Design review of a minibinder against proline dehydrogenase

The target is proline dehydrogenase from Gammaproteobacteria, possibly a single domain of the enzyme. The site centres on a β-strand whose backbone is available for pairing, flanked by neighbouring strands and loops.

Target sequence: MKAALTQPLNALREWAANRPELQALCTLYGELAQAGTQRLLLGPTGERNTWTLLPRERVLCIADDEQDALTQLAAVLAVGSQVLWPDDALHRQLVKALPSAVSERIQLAKAENITAQPFDAVIFHGDSDQLRALCEAVAARDGAIVSVQGFARGESNILLERLYIERSLSVNTAAAGGNASLMTIG

Starting binder, 69 residues: GLRLEEPNLIADPKKYSRAEIRLMARLHADEIAEKLGDVERYLVVVNVYDKDGLYIAEVEIFRDKEALQ

Backbone model:
């Protein structure tokens, strides 16, 4: 059953009634996304373990045509993150045309300042020189590292798993005599 | 009060599955929790980053011996 975080995606899919490729992407991304998923995991006696997928907060989405901008939007809404778009003619016209349930998830920012805005993931469609320049600008930022996914125009194989983090919580755990050797240290 | 421990773990998702990374992070959290053994109330948060520094996961252990009654 879809979580409440998919309502903006449903609104986008309905808005796209005459755009069968976008409708199909909304359905596919909705099926692939696990926004708000929380599971109770089995653990040792006296322990409650929960596992949660948390969407990253805001995704910078860069595209120079309507199809790619809407593909990016569908992916981000499917995960339940907020969208950051450049404030240009393309994106302003889209925001005006979109239903309020969708446009409420979108922030516009001026292109000259956009890589200084808060975001924790990037999806880009365009050519490789533009992608390289974006990656360099994103890497030059202070603070946490941000994942950038780059695509050629028209591609739609966005990795939704890069738009989540995993959170595991154990409560009332008995003292565990676990081995201290971790496979990743070294 | 609450004793808080927030170590970091680096894990390469090209070498390990999500389940493997979660297990490795849990084992690290358990090791720290064992060292806290007589502490009445604690939270251990293992923050997991990939080799490029991207934050990808967290594993938390919360224990409150008064709440276990």
């Amino acid at each position: 059953m879809k979580a409440a975080l998919t309502q903006p995606l449903n609104a986008l899919r309905e808005w796209a009634a005459n755009r069968p490729e976008l409708q199909a992407l909304c359905t596919l991304y909705g099926e692939l996304a696990q926004a708000g998923t929380q599971r109770l995991l089995l653990g040792p006696t006296g322990e409650r373990n929960t596992w949660t997928l948390l969407p990253r907060e805001r995704v910078l989405c860069i595209a120079d045509d309507e199809q790619d901008a809407l593909t990016q939007l569908a992916a981000v809404l499917a995960v339940g993150s907020q969208v950051l778009w450049p404030d240009d003619a393309l994106h302003r016209q889209l925001v005006k045309a979109l239903p309020s349930a969708v446009s409420e998830r979108i922030q516009l920012a001026k292109a000259e300042n956009i890589t200084a805005q808060p975001f924790d993931a990037v999806i880009f469609h365009g050519d490789s020189d533009q992608l390289r320049a974006l990656c360099e600008a994103v890497a030059a930022r202070d603070g946490a590292i941000v994942s950038v996914q780059g695509f050629a125009r028209g591609e739609s194989n966005i990795l939704l798993e890069r738009l989540y983090i995993e959170r595991s919580l154990s409560v009332n755990t008995a003292a565990a005599g676990g081995n201290a050797s971790l496979m990743t240290i070294g | 009060g609450l004793r808080l421990e927030e170590p970091n773990l680096i894990a390469d998702p090209k070498k390990y599955s999500r389940a493997e990374i979660r297990l490795m992070a849990r084992l690290h959290a358990d090791e720290i929790a064992e060292k806290l053994g007589d502490v009445e109330r604690y939270l251990v948060v293992v923050n997991v980053y990939d080799k490029d520094g991207l934050y990808i996961a967290e594993v938390e252990i919360f224990r409150d011996k008064e709440a276990l009654q």

All structures and binding changes described here come from computation, and none has been measured. Each mutant is made from the best design so far, called the template, and compared with it.

At the start, binder residues I56, E58, E60 and F62, in the fourth strand, form backbone hydrogen bonds along target E166, S168, S170 and N172. Binder E58 and E60 also form salt bridges with target R167. From the binder's first helix, R18 and R22 pair with target E166, and R26 with target E47.

The first mutant, A57K, underperforms in silico. The binder's alanine rests against target E166, and although lysine might seem a natural partner for that acid, the mutant cannot be placed reliably on the target. One possibility is that another positive charge fits poorly where binder R18 and R22 already converge.

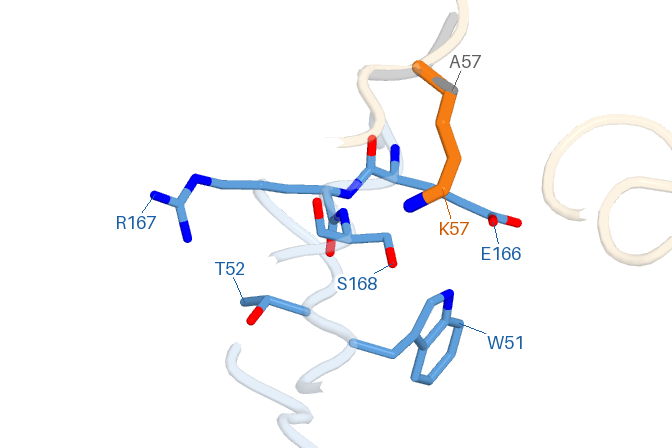
A57K overlaid on the template's pose near target W51, E166 and S168, with the old side chain gray, the new one orange and target residues blue. Only one of the repeated predictions is pictured each time, with dashes for its possible hydrogen bonds; only those that persist from model to model count as bonds in the text.

With I56S, predicted binding is reduced. The isoleucine pairs with target E166 through its backbone, which serine could also do, yet no dependable complex emerges. Serine is smaller, polar and less inclined to form strands, so it may support this segment less well.

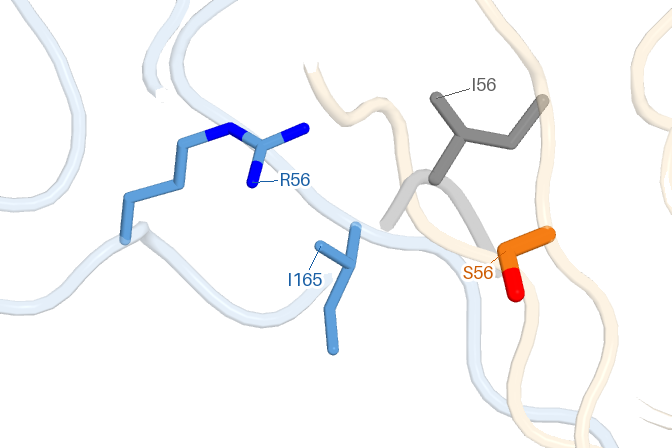
I56S superimposed on the template's pose, beside target R56 and I165.

F62L outperforms the starting design in silico and becomes the template. Leucine keeps the phenylalanine's backbone hydrogen bonds to target S170 and N172, while the binder shifts on the site. The unchanged bonds do not explain the gain, though a smaller hydrophobic side chain may let the strands settle together more comfortably.

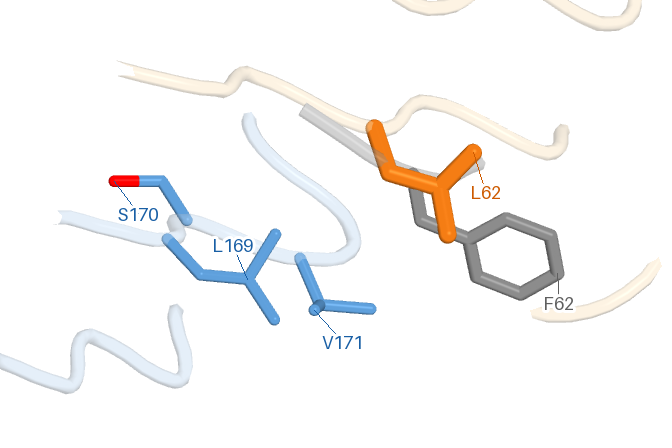
F62L with target L169, S170 and V171.

The predicted effect of E58G is strongly negative. The binder's glutamate pairs its backbone with target E166 and S168 and lays its side chain against R167 in a salt bridge. With glycine, the model finds no convincing arrangement. Glycine removes the side chain and makes the backbone more flexible, which is probably costly in the middle of a paired strand.

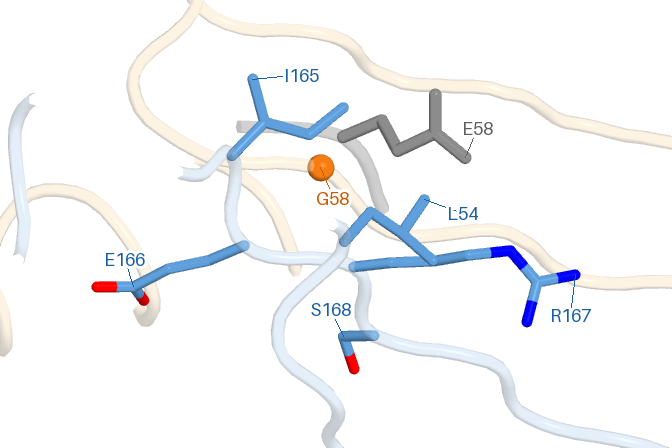
E58G set onto the template's pose, with target E166, R167 and S168.

R63F leaves predicted binding essentially unchanged, and the arginine stays. Near the end of the binder's strand, a hydrogen bond to the backbone of target T173 gives way to a glancing contact with N172. The binder moves, and its L54 picks up packing against target V146, so losses and gains may roughly cancel.

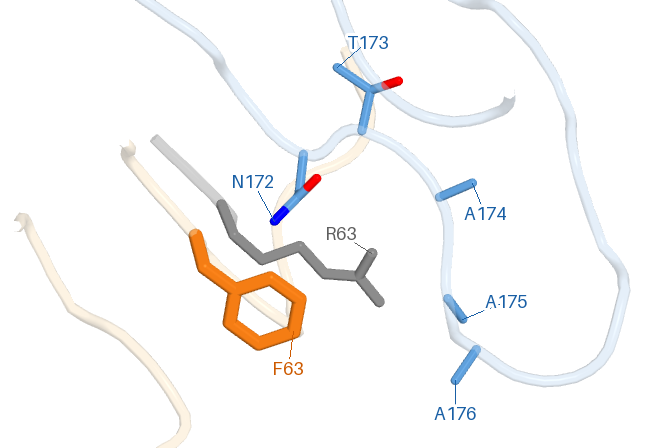
R63F beside target N172, T173 and A174.

D38I underperforms by a wide margin in silico. This binder loop aspartate has no persistent contact with the target, yet the isoleucine mutant lacks a trustworthy docked position. Interface contacts offer no explanation; the aspartate may help shape the binder's own loop.

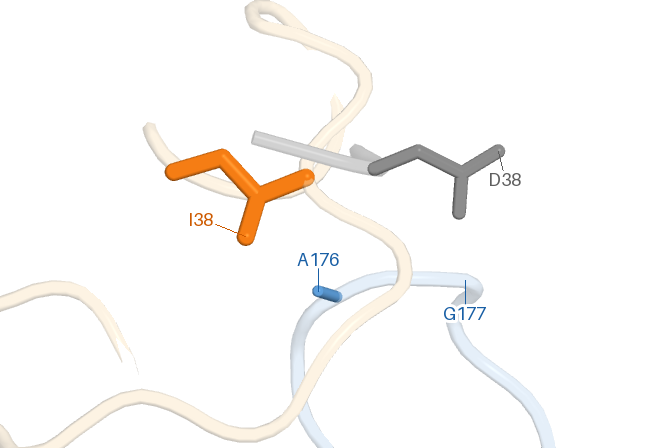
D38I overlaid on the template's pose, with target A176 and G177.

Predicted binding is improved by E58R, which joins F62L in the template. Arginine retains the backbone bonds to target E166 and S168 and still lies against R167, but the salt bridge is replaced by two positive charges close together. The pose adjusts, bringing binder L68 against target T173. Read alongside E58G, this suggests that the position needs a side chain that supports the strand and packs well more than it needs a negative charge.

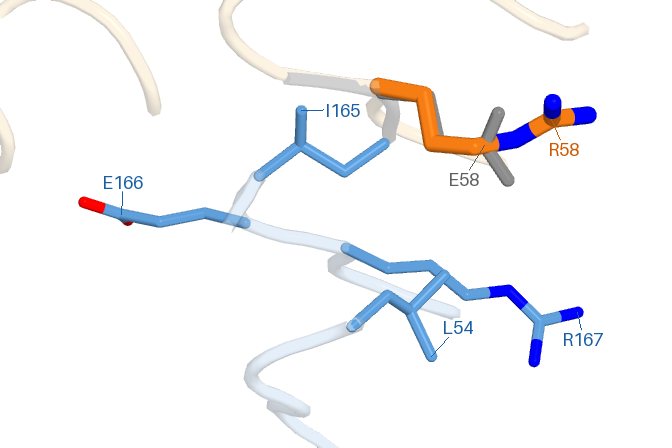
E58R with target I165, E166 and R167.

E60D sharply reduces predicted binding. The binder's glutamate pairs with the backbone of target S170 and S168, forms a salt bridge with R167 and leans on L169. With aspartate, the binder's placement becomes uncertain. The charge is the same, so the likely causes are shorter reach and aspartate's weaker preference for strands.

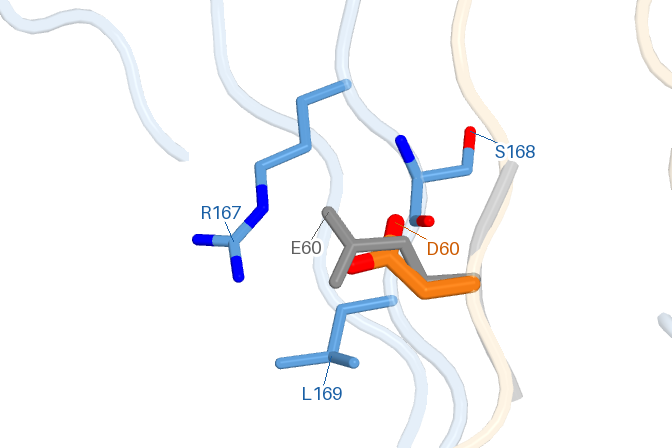
E60D superimposed on the template's pose, near target R167, S168 and L169.

For L62N, the predicted effect is large and negative. The template's leucine makes a backbone bond to target S170, whereas the asparagine mutant yields no reliable complex. Since phenylalanine and leucine both sustain the pairing, this position near target V171 appears to need a hydrophobic side chain.

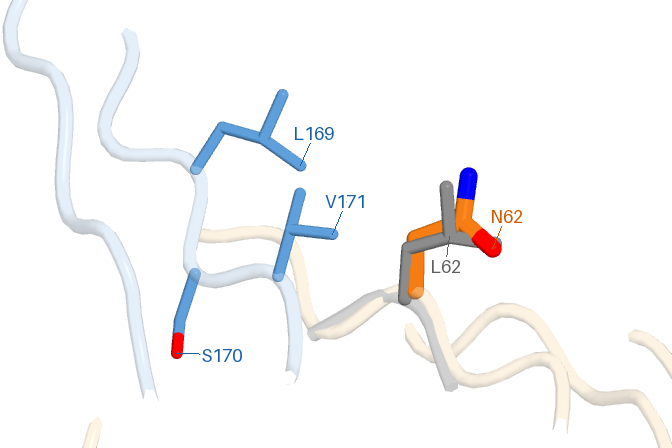
L62N set onto the template's pose, with target L169, S170 and V171.

A57M has a positive predicted effect and is carried forward with F62L and E58R. Methionine lies against target E166, as alanine does. The binder repositions, its R22 gaining packing on target S168 and its D64 a backbone hydrogen bond to target N172. There is evidently room for a long side chain here, which points to charge rather than size as the trouble with lysine.

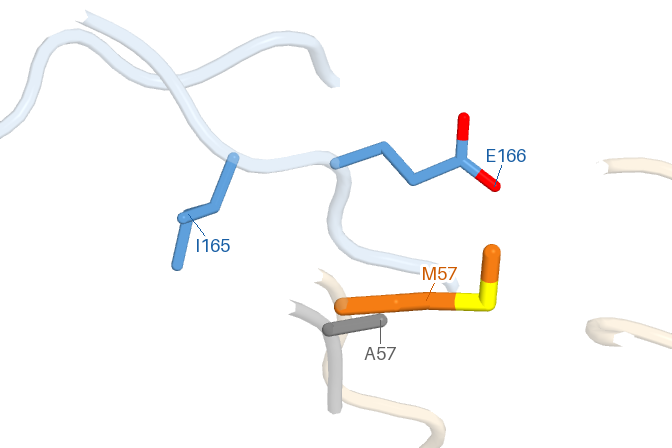
A57M beside target I165 and E166.

R22Q underperforms the new template in silico. The helix arginine lies against target W51 and S168 and forms a salt bridge with E166; glutamine engages only S168, by packing and a hydrogen bond. Binder R63, which in this template reaches target E47 and S170, loses those links too. Binder R26 gains a hydrogen bond to target S170, apparently too little to compensate.

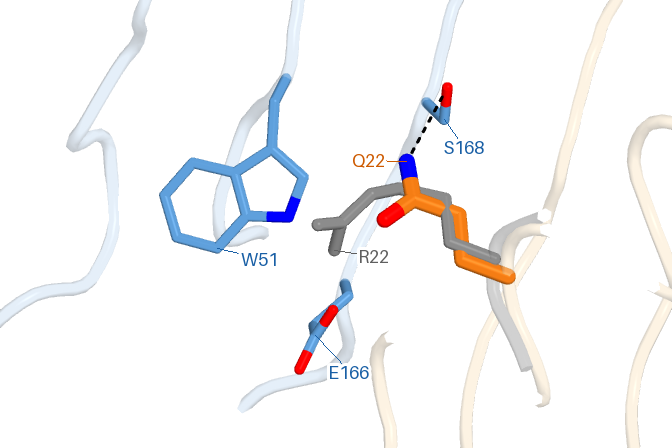
R22Q with target W51, E166 and S168.

Predicted binding is greatly reduced with D30N. Neither residue at this helix position keeps a contact with the target, but the pose shifts and binder R63 loses its salt bridge to target E47 and its hydrogen bonds to S170. The aspartate's charge may act indirectly, helping to arrange the binder side chains that do meet the target.

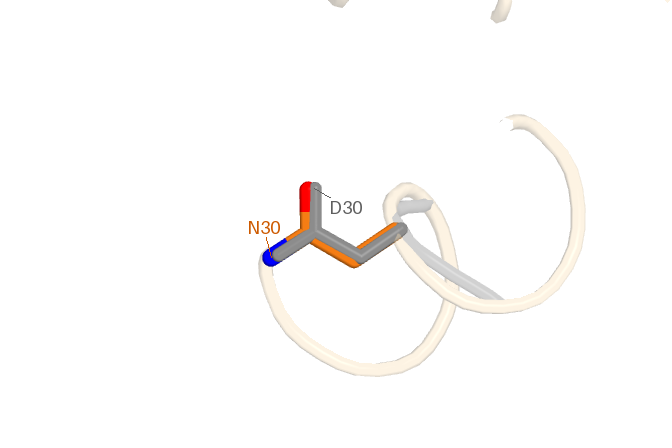
D30N on the binder, with no target residue near enough to draw.

K35E makes no appreciable difference to predicted binding and is not kept. Both lysine and glutamate at this helix position lack lasting target contacts, and the only gain elsewhere is packing of binder R63 against target S170. Distance from the interface probably explains why the charge reversal is tolerated.

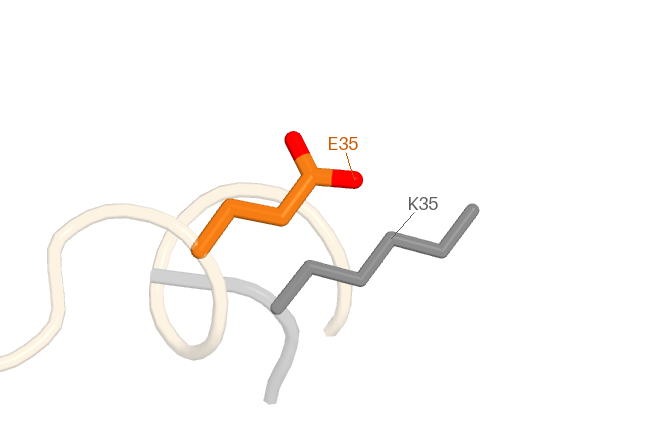
K35E in the binder's first helix, with no target residue in drawing range.

The predicted effect of R63Q is negative. Glutamine stays against target N172 and adds a hydrogen bond to it, but gives up the arginine's salt bridge to E47 and hydrogen bonds to S170. Binder D64 and L68 also lose contacts with target N172, and binder R22 with target W51. The earlier tolerance of R63F may reflect a different template, in which the arginine does not yet engage E47 and S170.

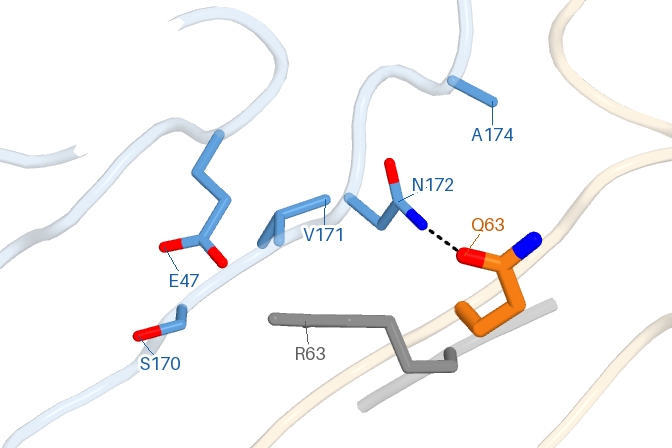
R63Q among target E47, S170 and N172.

D64L underperforms heavily in silico. At the end of the binder's strand, the aspartate's backbone hydrogen bond to target N172 is lost, and the binder takes a different pose in which leucine only grazes target L169. A hydrophobic residue here may disturb the strand's end or favor a competing arrangement.

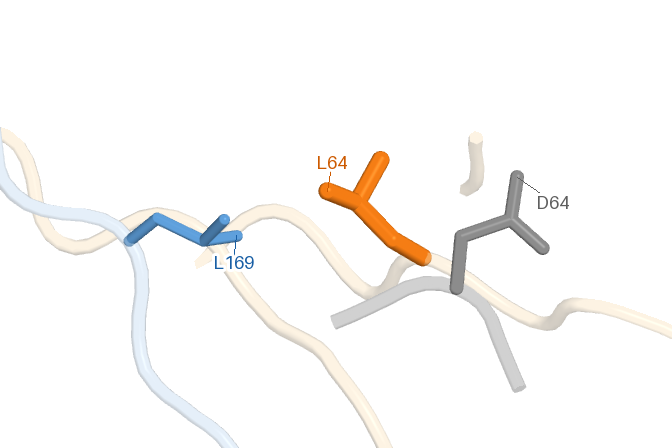
D64L near target L169, with the template binder overlaid on the mutant's pose.

With I56V, predicted binding is much reduced. The isoleucine's backbone pairs with target E166, while the valine mutant has no well-defined place on the target. Valine forms strands readily and is just one carbon smaller, so strand preference alone cannot account for both this result and I56S. Isoleucine's particular bulk and shape seem to matter.

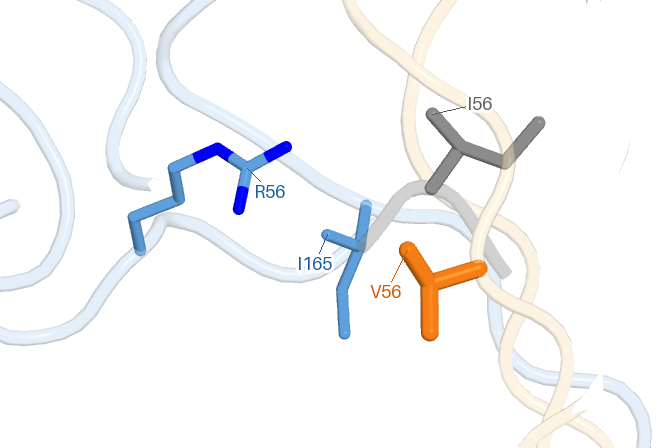
I56V superimposed on the template's pose, beside target R56 and I165.

R18A underperforms in silico. In this template the helix arginine only brushes target E166, as does the alanine. However, binder R22 loses its packing on target W51, and binder R63 its hydrogen bonds to target S170, while binder R26 gains one to that serine. R18 may help by steadying its neighbours or through longer-range attraction to E166.

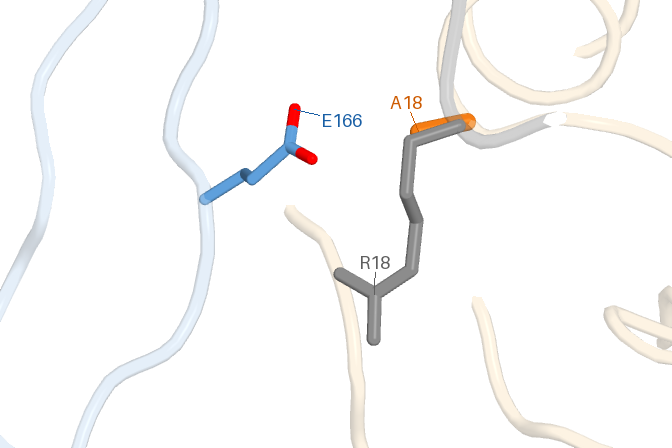
R18A with target E166.

The best design overall combines A57M, E58R and F62L, and its predicted binding is greatly improved over the start, with a confidently modelled interface.

Final binder: GLRLEEPNLIADPKKYSRAEIRLMARLHADEIAEKLGDVERYLVVVNVYDKDGLYIMRVEILRDKEALQ

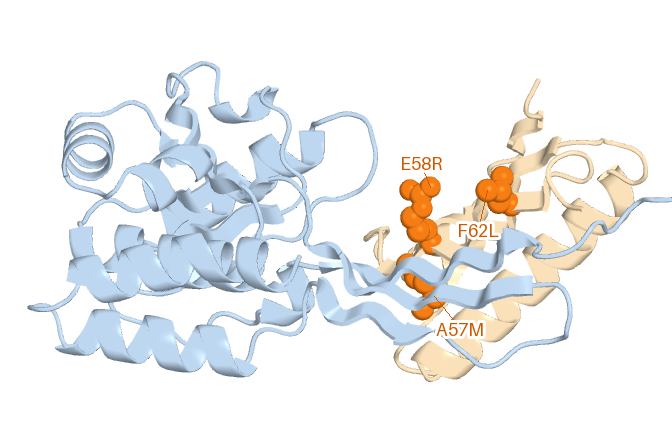
The whole final complex, with the target pale blue, the binder pale orange and side chains that differ from the start as orange spheres.

The predictions favor a binder whose strand pairs with target E166 through N172, using the backbone of binder positions 56, 58, 60 and 62. Among the residues tried, they prefer isoleucine at 56, uncharged methionine at 57, a long side chain such as arginine at 58, glutamate at 60 to reach target R167, and leucine at 62 against target V171. Around this core, they favor binder R22 against target W51 and E166, binder R63 reaching target E47 and S170, and binder D64 beside target N172. Binder R26, L54, Y55, V59 and L68 also make modelled contacts, but their preferences are untested.

The edits to avoid, by the same predictions, are shortening the side chains at binder positions 56, 58 and 60, placing lysine at 57, making 62 polar or 64 hydrophobic, and removing the arginines at 18, 22 or 63 from the final design. Binder D30 and D38 are also best kept, because replacing them carries a large predicted cost even though neither holds a contact with the target.